# A nanobody against an archaeal Rho termination factor-like N-terminal domain-containing protein

Target sequence: MEPTLSDLTVDKLKAMANERGLSGYSKMKKSEIVTLLESPPQSEPEIEKPIPPPPIDLPPPRPPIIAPEVDEDQPPMPIPPPPNLTFLRENKVPEEPEIENIWPWAQQEMWPGRKVAQMVKSAMEAARSKNIAQATVILDEVGPHLGDRTKLVYPIGALLQRIGRVQAVDRLLDVASETYPEDSNVSNARSKLRP

Starting nanobody, numbered sequentially rather than by an antibody scheme: DVQLVESGGGSVQAGGSLRLSCAASGRTYEILSMAWFRQAPGKEREFVVAIYLLIGSTSYADSVKGRFTISVDNAKDTVYLQMNSLKPEDTAVYYCAASSFFDRSGEPYQYWGLGTQVTVSS

In silico complex, binder last:
């Protein structure tokens, strides 16, 4: 069953319009907002557009001696307990680990990589088929479960841009760059999404 | 574990064409993107092209735009690099690289092939 924009609440529809940088929707009927959002986004990622080269700082070109043993389709490894120096505050449960949240969604349990990849692919397929409502629903479902995987910054950012949430892209890139200033996945994502 | 095997290298005269292949095997479901790099003797390895499999986007180095085309056969877990209008400066060992969904190190590519030689004569 595919959701449509008409299946979303007015509040959600107005949030989508705001993310696109649109204005004038606050007095619109639901149907008018739906029509506005069903117009193609003006700021789509350019697929054929050349992207600046990624970093070329290479390890020597020798055979990888890699035997990666851990499959992210497994449950994530136990998160180290936070250093709980504030534990002495009365009735305090241990705080969740301090994780820099770069995403538009508050983060919950990190989902396995295979599930995330399948959902991101499905969202992009929906967006390419101009089913923005379905792409948005899928993205909002997986978005709280991305964790600290900076390799997702570019795919998620490209998806956000394609569905018209251009302000979310800018914030994602700014927060990710500040949080992970030397992460090449983040710098590559910025170069590709904001050349 | 992912293994990458390049093929299709060889010698060609300037203006000619070659098609490289990179076949991925093992746990290929973990691959987010694949890329070609090249390294000429005495030079640093340089980026040629990447494809981001989850979103279908491509990125080319300026020096190869319009001449090189990357494509993917998802059923065979293979990417291809069609190289047209080859120039002597394209002479290099070409390496296939893949980015792992599971890696959290911040490094862009975790798997590398052994490379295939491309030689372009004047």
């Amino acid at each position: 069953m595919e959701p449509t924009l008409s299946d979303l609440t007015v509040d959600k529809l107005k949030a989508m319009a705001n993310e696109r940088g649109l204005s004038g929707y606050s007095k619109m009927k639901k149907s008018e907002i739906v029509t506005l959002l069903e117009s193609p986004p003006q700021s789509e990622p350019e697929i054929e557009k050349p992207i600046p080269p990624p970093p070329i700082d290479l390890p020597p070109p020798r055979p990888p001696i890699i035997a990666p043993e851990v499959d992210e389709d497994q449950p994530p490894m136990p998160i180290p307990p936070p250093p709980n120096l504030t534990f002495l505050r009365e009735n305090k449960v241990p705080e969740e680990p301090e994780i820099e949240n770069i995403w538009p969604w508050a983060q919950q349990e990190m989902w396995p990589g295979r599930k995330v990849a399948q959902m991101v692919k499905s969202a992009m397929e929906a967006a390419r088929s101009k089913n923005i409502a379905q792409a948005t629903v899928i993205l909002d479902e997986v978005g709280p479960h991305l964790g600290d995987r900076t390799k997702l910054v570019y795919p998620i950012g490209a998806l956000l841009q394609r569905i018209g949430r251009v302000q979310a892209v800018d914030r994602l890139l700014d927060v990710a760059s500040e949080t992970y200033p030397e992460d090449s996945n983040v710098s590559n994502a910025r170069s590709k999404l904001r050349p | 574990d992912v293994q990458l095997v390049e093929s299709g290298g060889g010698s060609v005269q300037a203006g000619g064409s070659l098609r490289l292949s990179c076949a991925a095997s093992g746990r290929t479901y973990e691959i987010l993107s694949m890329a070609w790099f090249r390294q000429a003797p005495g030079k640093e390895r340089e980026f040629v092209v990447a494809i981001y499999l989850l979103i279908g986007s491509t990125s080319y180095a300026d020096s190869v735009k319009g001449r090189f085309t990357i494509s993917v056969d998802n059923a065979k877990d293979t990417v291809y690099l069609q190289m047209n209008s080859l120039k002597p400066e394209d002479t290099a060992v070409y390496y296939c690289a893949a980015s792992s969904f599971f890696d959290r190190s911040g490094e862009p590519y975790q798997y590398w092939g052994l490379g295939t030689q491309v030689t372009v004569s004047s």

All structures and changes in binding described here were predicted by computation, and none was confirmed by measurement.

## The three CDR loops

The first variant, L54K+F101N, was predicted to bind more poorly than the starting nanobody, which served as the reference. It traded hydrophobic side chains in CDR2 and CDR3 for a charged one and a polar one. Losing nonpolar surface may have been the cost, but neither design could be placed reliably on the target, so no contact could be blamed.

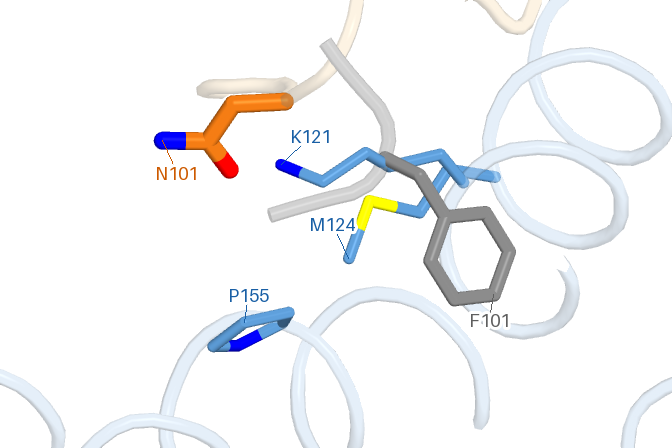
F101N near target K121, M124 and P155, with the earlier binder overlaid on the new pose, the old side chain gray, the new one orange and target residues blue. Only one of the repeated predictions is pictured each time, with dashes for its possible hydrogen bonds; only those that persist from model to model count as bonds in the text.

The R27K+R104G variant performed worse than the reference in the prediction. The CDR1 mutation kept a positive charge, whereas the CDR3 mutation removed one and allowed the backbone more freedom. The binding geometry was again uncertain and offered no explanation.

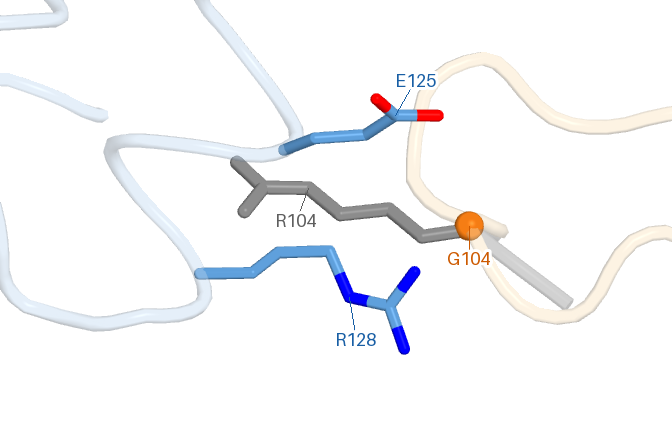
R104G with target E125 and R128, the earlier binder overlaid on the new pose.

Y52Q+T58W seemed to diminish the computed affinity. The pair took an aromatic ring from one CDR2 position and placed a larger one at another. Without a dependable pose, there were no contacts to account for the decline, and the two effects could not be separated.

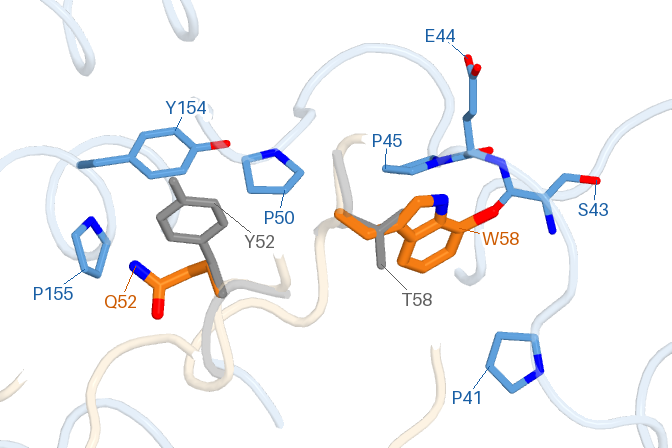
Y52Q+T58W with target residues including P45, P50, Y154 and P155, the earlier binder overlaid on the new pose.

## CDR1 and CDR3 near target R149 and K151

With L32F, modelled binding came out weaker than for the reference. This CDR1 position stayed hydrophobic but became bulkier and aromatic. The larger side chain may have been hard to accommodate, although the complex was too uncertain to show it. The starting nanobody remained the reference.

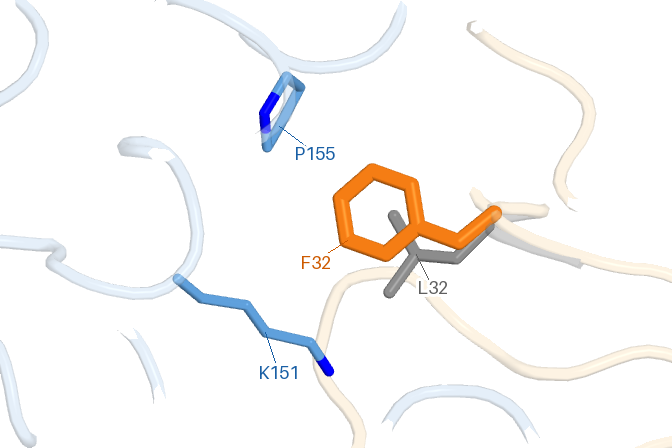
L32F with target K151 and P155, the earlier binder overlaid on the new pose.

Our model estimated that F102N boosted binding, and this variant became the reference. The nanobody now took up a well-defined pose, in which N102 of CDR3 formed a hydrogen bond with target R149. An asparagine amide can accept a hydrogen bond from arginine, which plausibly made it a better partner here than a phenyl ring.

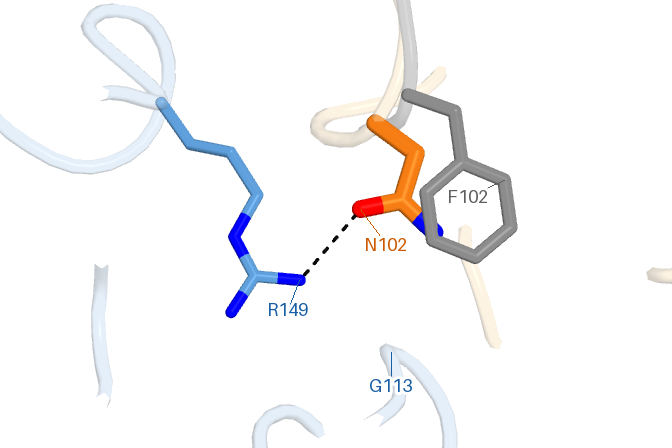
F102N with target G113 and R149, the earlier binder overlaid on the new pose.

In silico, the L32D variant's affinity improved greatly over the reference, and the mutation was carried forward. The leucine had rested against target K151 and P155, whereas the aspartate only grazed K151. The new contacts arose in CDR3 as the nanobody shifted: its R104 settled against target M110 and R149, and its G106 made a main-chain hydrogen bond with the backbone of target S184.

Together with L32F, this suggested that hydrophobic bulk at binder position 32 stood in the way of a better pose. A negative charge near the target's lysine may also have helped, although no salt bridge was seen.

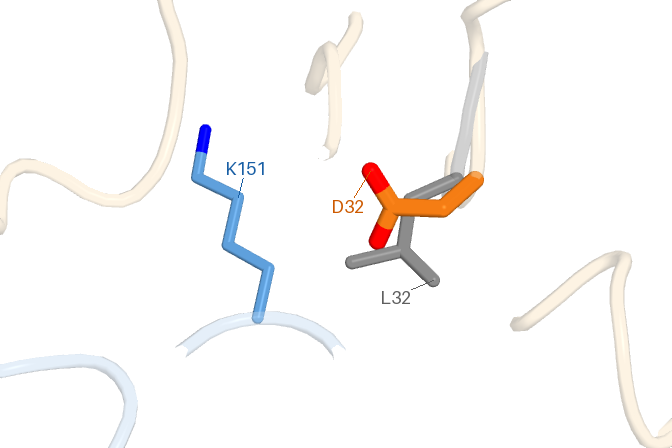
L32D beside target K151, the earlier binder overlaid on the new pose.

## The edges near target Y154, R114 and S184

S33A+S57A was predicted to give better binding, and the pair joined the reference. Position 33 in CDR1 had no lasting contact with the target as either serine or alanine. In CDR2, S57 had lain against target P45 and hydrogen-bonded to Y154, while A57 only brushed target R128 and Y154 in a different pose.

The design thus improved despite giving up a hydrogen bond. The local contacts did not explain this, and the gain may have come from the new orientation, with neither mutation tested alone.

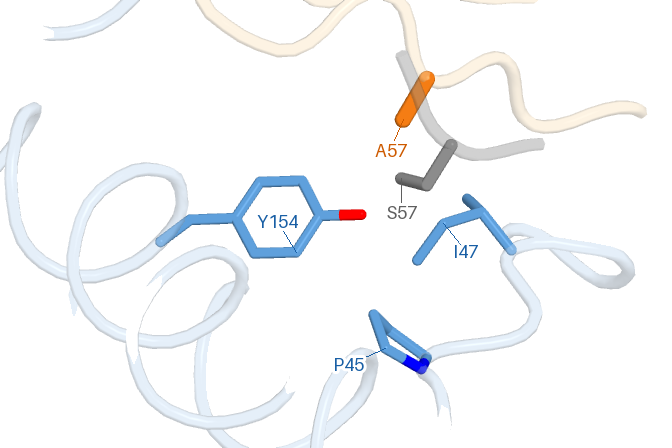
S57A with target P45, I47 and Y154.

Against the target, the Y29Q+G106S variant was computed to perform better than the reference, and replaced it. In CDR1, glutamine lay against target R114 as tyrosine had. In CDR3, S106 kept the backbone hydrogen bond to target S184 and added contact with D183.

An accompanying shift brought binder E30 against target G113, and gave hydrogen bonds from the binder's S105 backbone to target N185 and from its E107 to target S184. Serine, being less flexible than glycine, may have steadied CDR3 along this polar stretch, but the benefit could be assigned only to the pair.

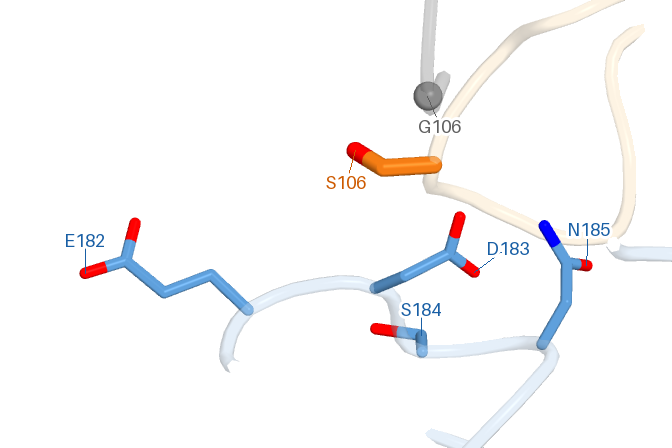
G106S with target E182, D183, S184 and N185.

## CDR2 against target A117, V120 and K121

L54F+R104T seemed to diminish the predicted affinity sharply and was not kept. F54 in CDR2 touched the same target residues as leucine had: A117, V120, K121 and P155. In CDR3, R104 had leaned on target M110 and R149 and formed a salt bridge with D148, despite the nearby positive charge of R149. The short, neutral T104 scarcely reached D148.

The pose moved, and hydrogen bonds were lost from binder S106 and E107 to target S184 and from binder P108 to target K151. Removing the arginine was a plausible cause, but the larger ring at position 54 could also have displaced the nanobody.

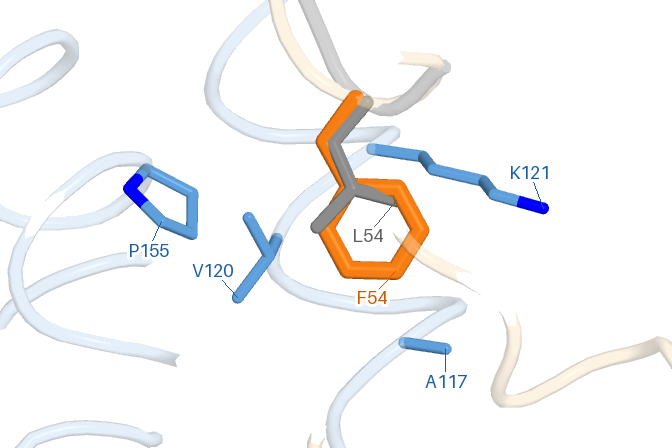
L54F with target A117, V120, K121 and P155, the earlier binder overlaid on the new pose.

With L54V alone, computed binding came out far weaker than for the reference, so leucine stayed. Valine still met target A117, V120 and K121 but no longer reached P155. As the pose adjusted, binder E30 left target G113, and binder F101 lost target V116 and R149. Leucine apparently had the length and shape to span this patch, and a side chain just one carbon smaller disturbed contacts in the other two loops.

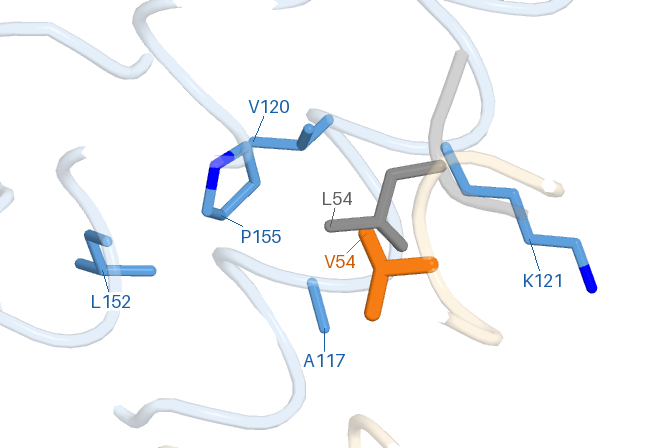
L54V with target A117, V120, K121, L152 and P155.

## The surfaces around target D183 and M124

Our model estimated that S106H did not appreciably change binding, and the reference was retained. Histidine preserved the backbone bond to target S184 and the contact with D183, while adding a hydrogen bond to D183 and contact with target Y180. Elsewhere in CDR3, S99 lost its hydrogen bond to target K151 as the pose shifted. The gains and the loss may have cancelled, or the shared backbone bond may have mattered more than the side chain.

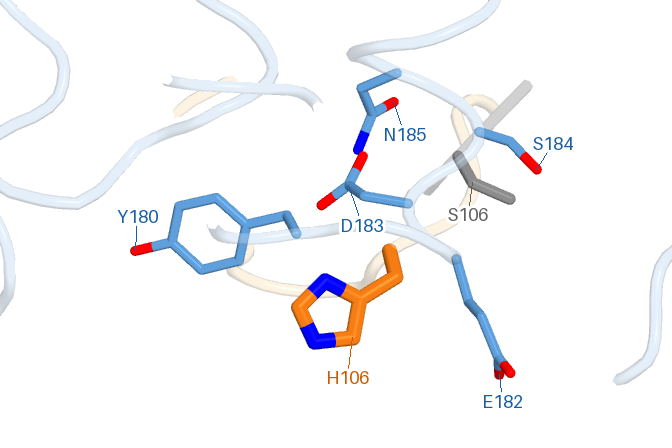
S106H with target Y180, E182, D183, S184 and N185.

In silico, the I55V variant's affinity was on par with the reference, and the mutation was not adopted. I55 in CDR2 had nestled among target M124, Y154, P155 and A158, with its backbone hydrogen-bonded to R128. Valine kept all of these except M124, and a shift let the backbone of binder G56 bond to target R128 as well, perhaps in compensation. Position 55 therefore tolerated a shortening that its neighbour had not.

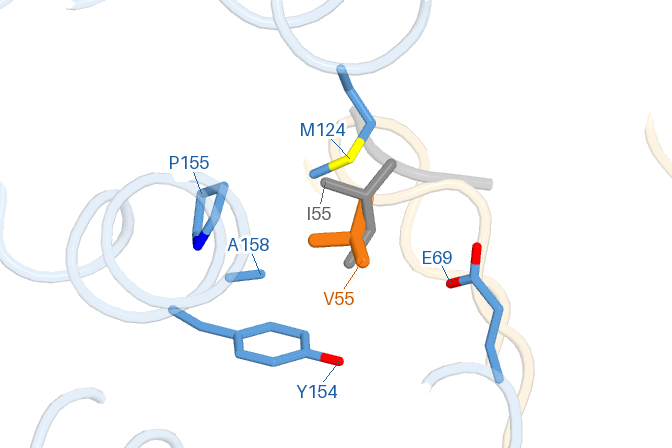
I55V with target residues including M124, Y154, P155 and A158, the earlier binder overlaid on the new pose.

## CDR3 along target K151 and N185

F101Y was predicted to make binding much poorer and was discarded. F101 in CDR3 had sat between two parts of the target, with G113, V116 and A117 on one side and R149, K151 and L152 on the other. Tyrosine contacted only target G113, R114 and A117, which suggested that the snug site had no place for an added hydroxyl.

In the altered pose, binder Y52 and G56 gained hydrogen bonds to target K192 and R128, respectively. These did not make up for the losses, which included the contact of binder E30 with target G113 and the hydrogen bonds from binder N102 and P108 to target R149 and K151.

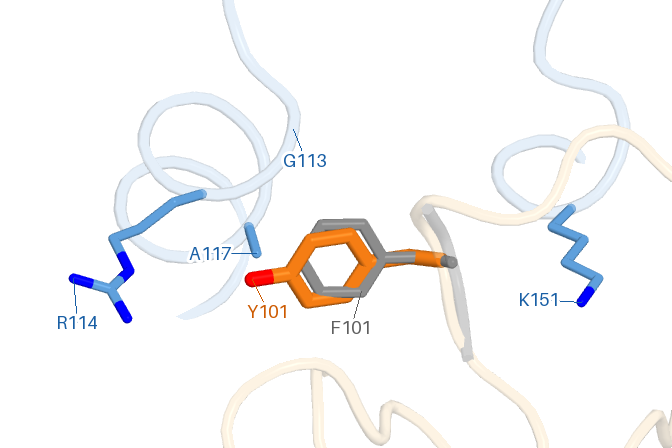
F101Y with target G113, R114, A117 and K151, the earlier binder overlaid on the new pose.

The S59L+S105N variant performed on par with the reference in the model and was not carried forward. In CDR2, position 59 exchanged a glancing contact with target I47 for one with K192 as the pose moved. In CDR3, position 105 kept its backbone hydrogen bond to target N185. Neither position seemed to rely much on its side chain, which would explain the tolerance.

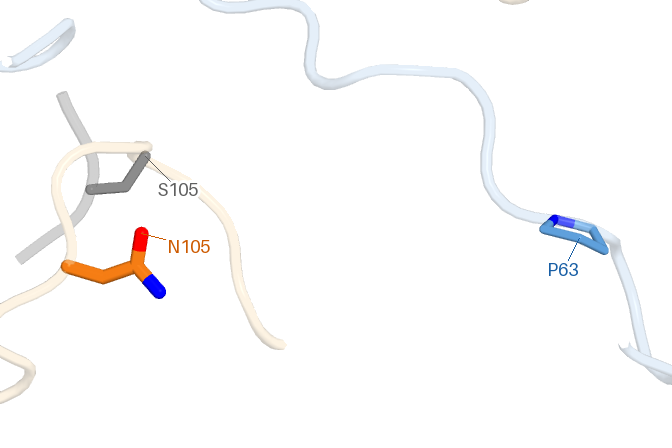
S105N with target P63.

S99G+F101Y seemed to diminish the modelled affinity severely, leaving the reference unchanged. Glycine removed the hydroxyl through which binder S99 had bonded to target K151, and Y101 again met only target G113, R114 and A117. Binder D103 gained a salt bridge with target K151 in the shifted pose, but binder Q29, E30 and L54 parted from target R114, G113 and P155, respectively. Since F101Y had been very damaging alone, the result showed only that S99G did not rescue it.

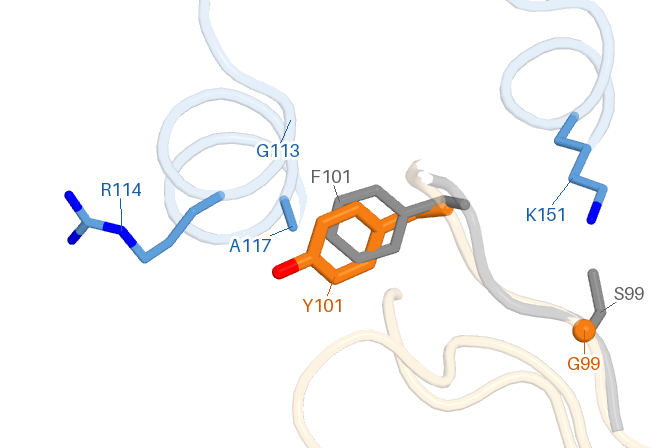
S99G+F101Y with target G113, R114, A117 and K151, the earlier binder overlaid on the new pose.

## The loops facing target Y154 and G113

With I55T+S100Y, predicted binding came out far weaker than for the reference, and the pair was dropped. No reliable pose remained. Threonine brought a hydroxyl to the CDR2 position that had faced the largely nonpolar patch of target M124, Y154, P155 and A158. Tyrosine added a large ring in CDR3, where the S100 backbone had bonded to target K151.

Because the similarly sized valine had been tolerated at position 55, size there was an unlikely cause. Polarity at 55, bulk at 100 or both could have been responsible.

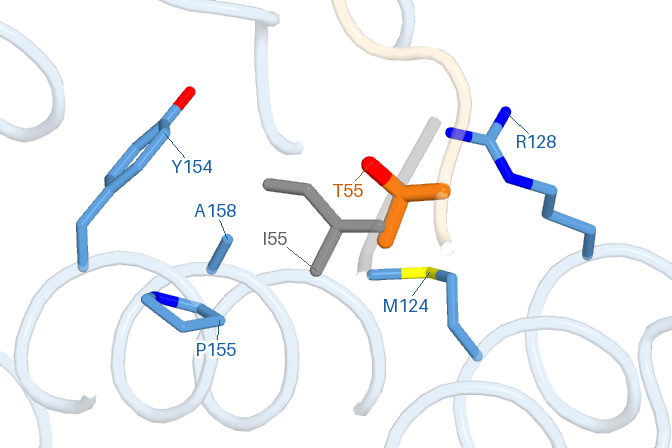
I55T with target M124, R128, Y154, P155 and A158, the variant overlaid on the earlier design's pose.

Our model estimated that E30Q greatly diminished binding, so glutamate was retained. E30 in CDR1 had rested on target G113, whereas glutamine held no persistent contact and the pose shifted. The two side chains are nearly the same size, so the lost negative charge was the likely cause, perhaps through attraction to nearby basic target residues such as R114. The lost contact alone hardly explained so large an effect.

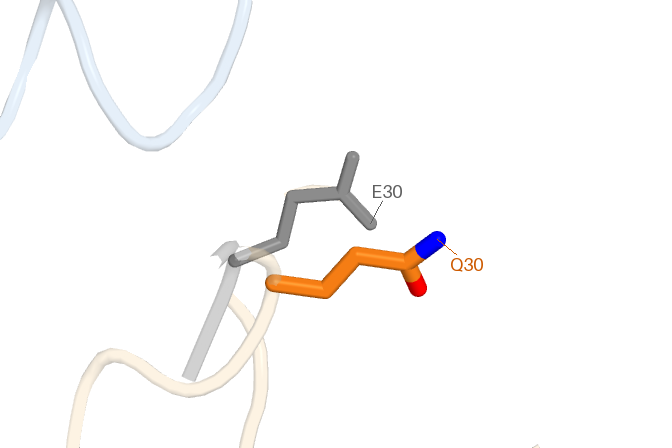
E30Q with the earlier binder overlaid on the new pose and no target residue close enough to be drawn.

In silico, the Y52F+N102Y variant's affinity declined steeply relative to the reference, and it was set aside. Y52 in CDR2 had lain against target Y154 and K192, and N102 in CDR3 had bonded to target R149, but the variant could not be positioned with confidence. Returning an aromatic ring to position 102 may have undone the benefit of F102N. A role for the missing hydroxyl at position 52 could not be excluded.

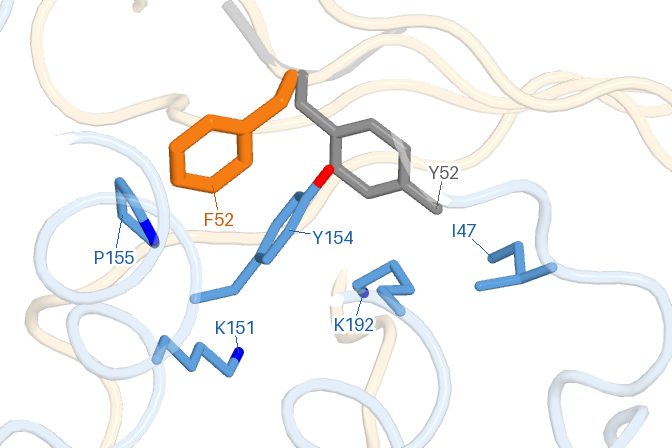
Y52F with target I47, K151, Y154, P155 and K192, the variant overlaid on the earlier design's pose.

## The interface as a whole

The best design overall carried Y29Q+L32D+S33A+S57A+F102N+G106S. It was predicted to bind far better than the starting nanobody, through a confidently modelled interface.

Its sequence was: DVQLVESGGGSVQAGGSLRLSCAASGRTQEIDAMAWFRQAPGKEREFVVAIYLLIGATSYADSVKGRFTISVDNAKDTVYLQMNSLKPEDTAVYYCAASSFNDRSSEPYQYWGLGTQVTVSS

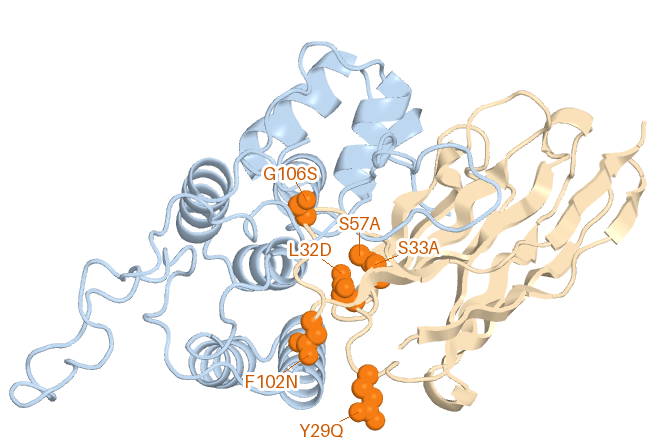
The whole final complex, with the target pale blue, the binder pale orange and the side chains that differ from the start as orange spheres.

The predictions favored a closely fitted hydrophobic centre. This meant leucine at binder position 54 against target A117, V120, K121 and P155, isoleucine or valine at 55 against target Y154, P155 and A158, and phenylalanine at 101 between target V116 and L152. Binder Y52 lay alongside, and framework residues F37 and F47, which were never varied, rested on target P53 and P50.

Around that centre, they favored polar partners for the target's charged and polar groups: asparagine at 102 for target R149 and, less certainly, arginine at 104 for target D148. Binder S99, Q110 and the backbones of S100 and P108 hydrogen-bonded to target K151. Binder residues 105 to 107 followed target D183 to N185, largely through backbone bonds, with room for serine or asparagine at 105 and serine or histidine at 106. In CDR1, acidic residues were preferred at both 30 and 32, despite their sparse contacts.

The clearest things to avoid were a large hydrophobic residue at 32, loss of the charge at 30, a shorter side chain at 54, a ring hydroxyl at 101 and an aromatic residue at 102. Several of these were chemically conservative changes, yet the models favored them no more for that, and their effects often reached well beyond the mutated residue.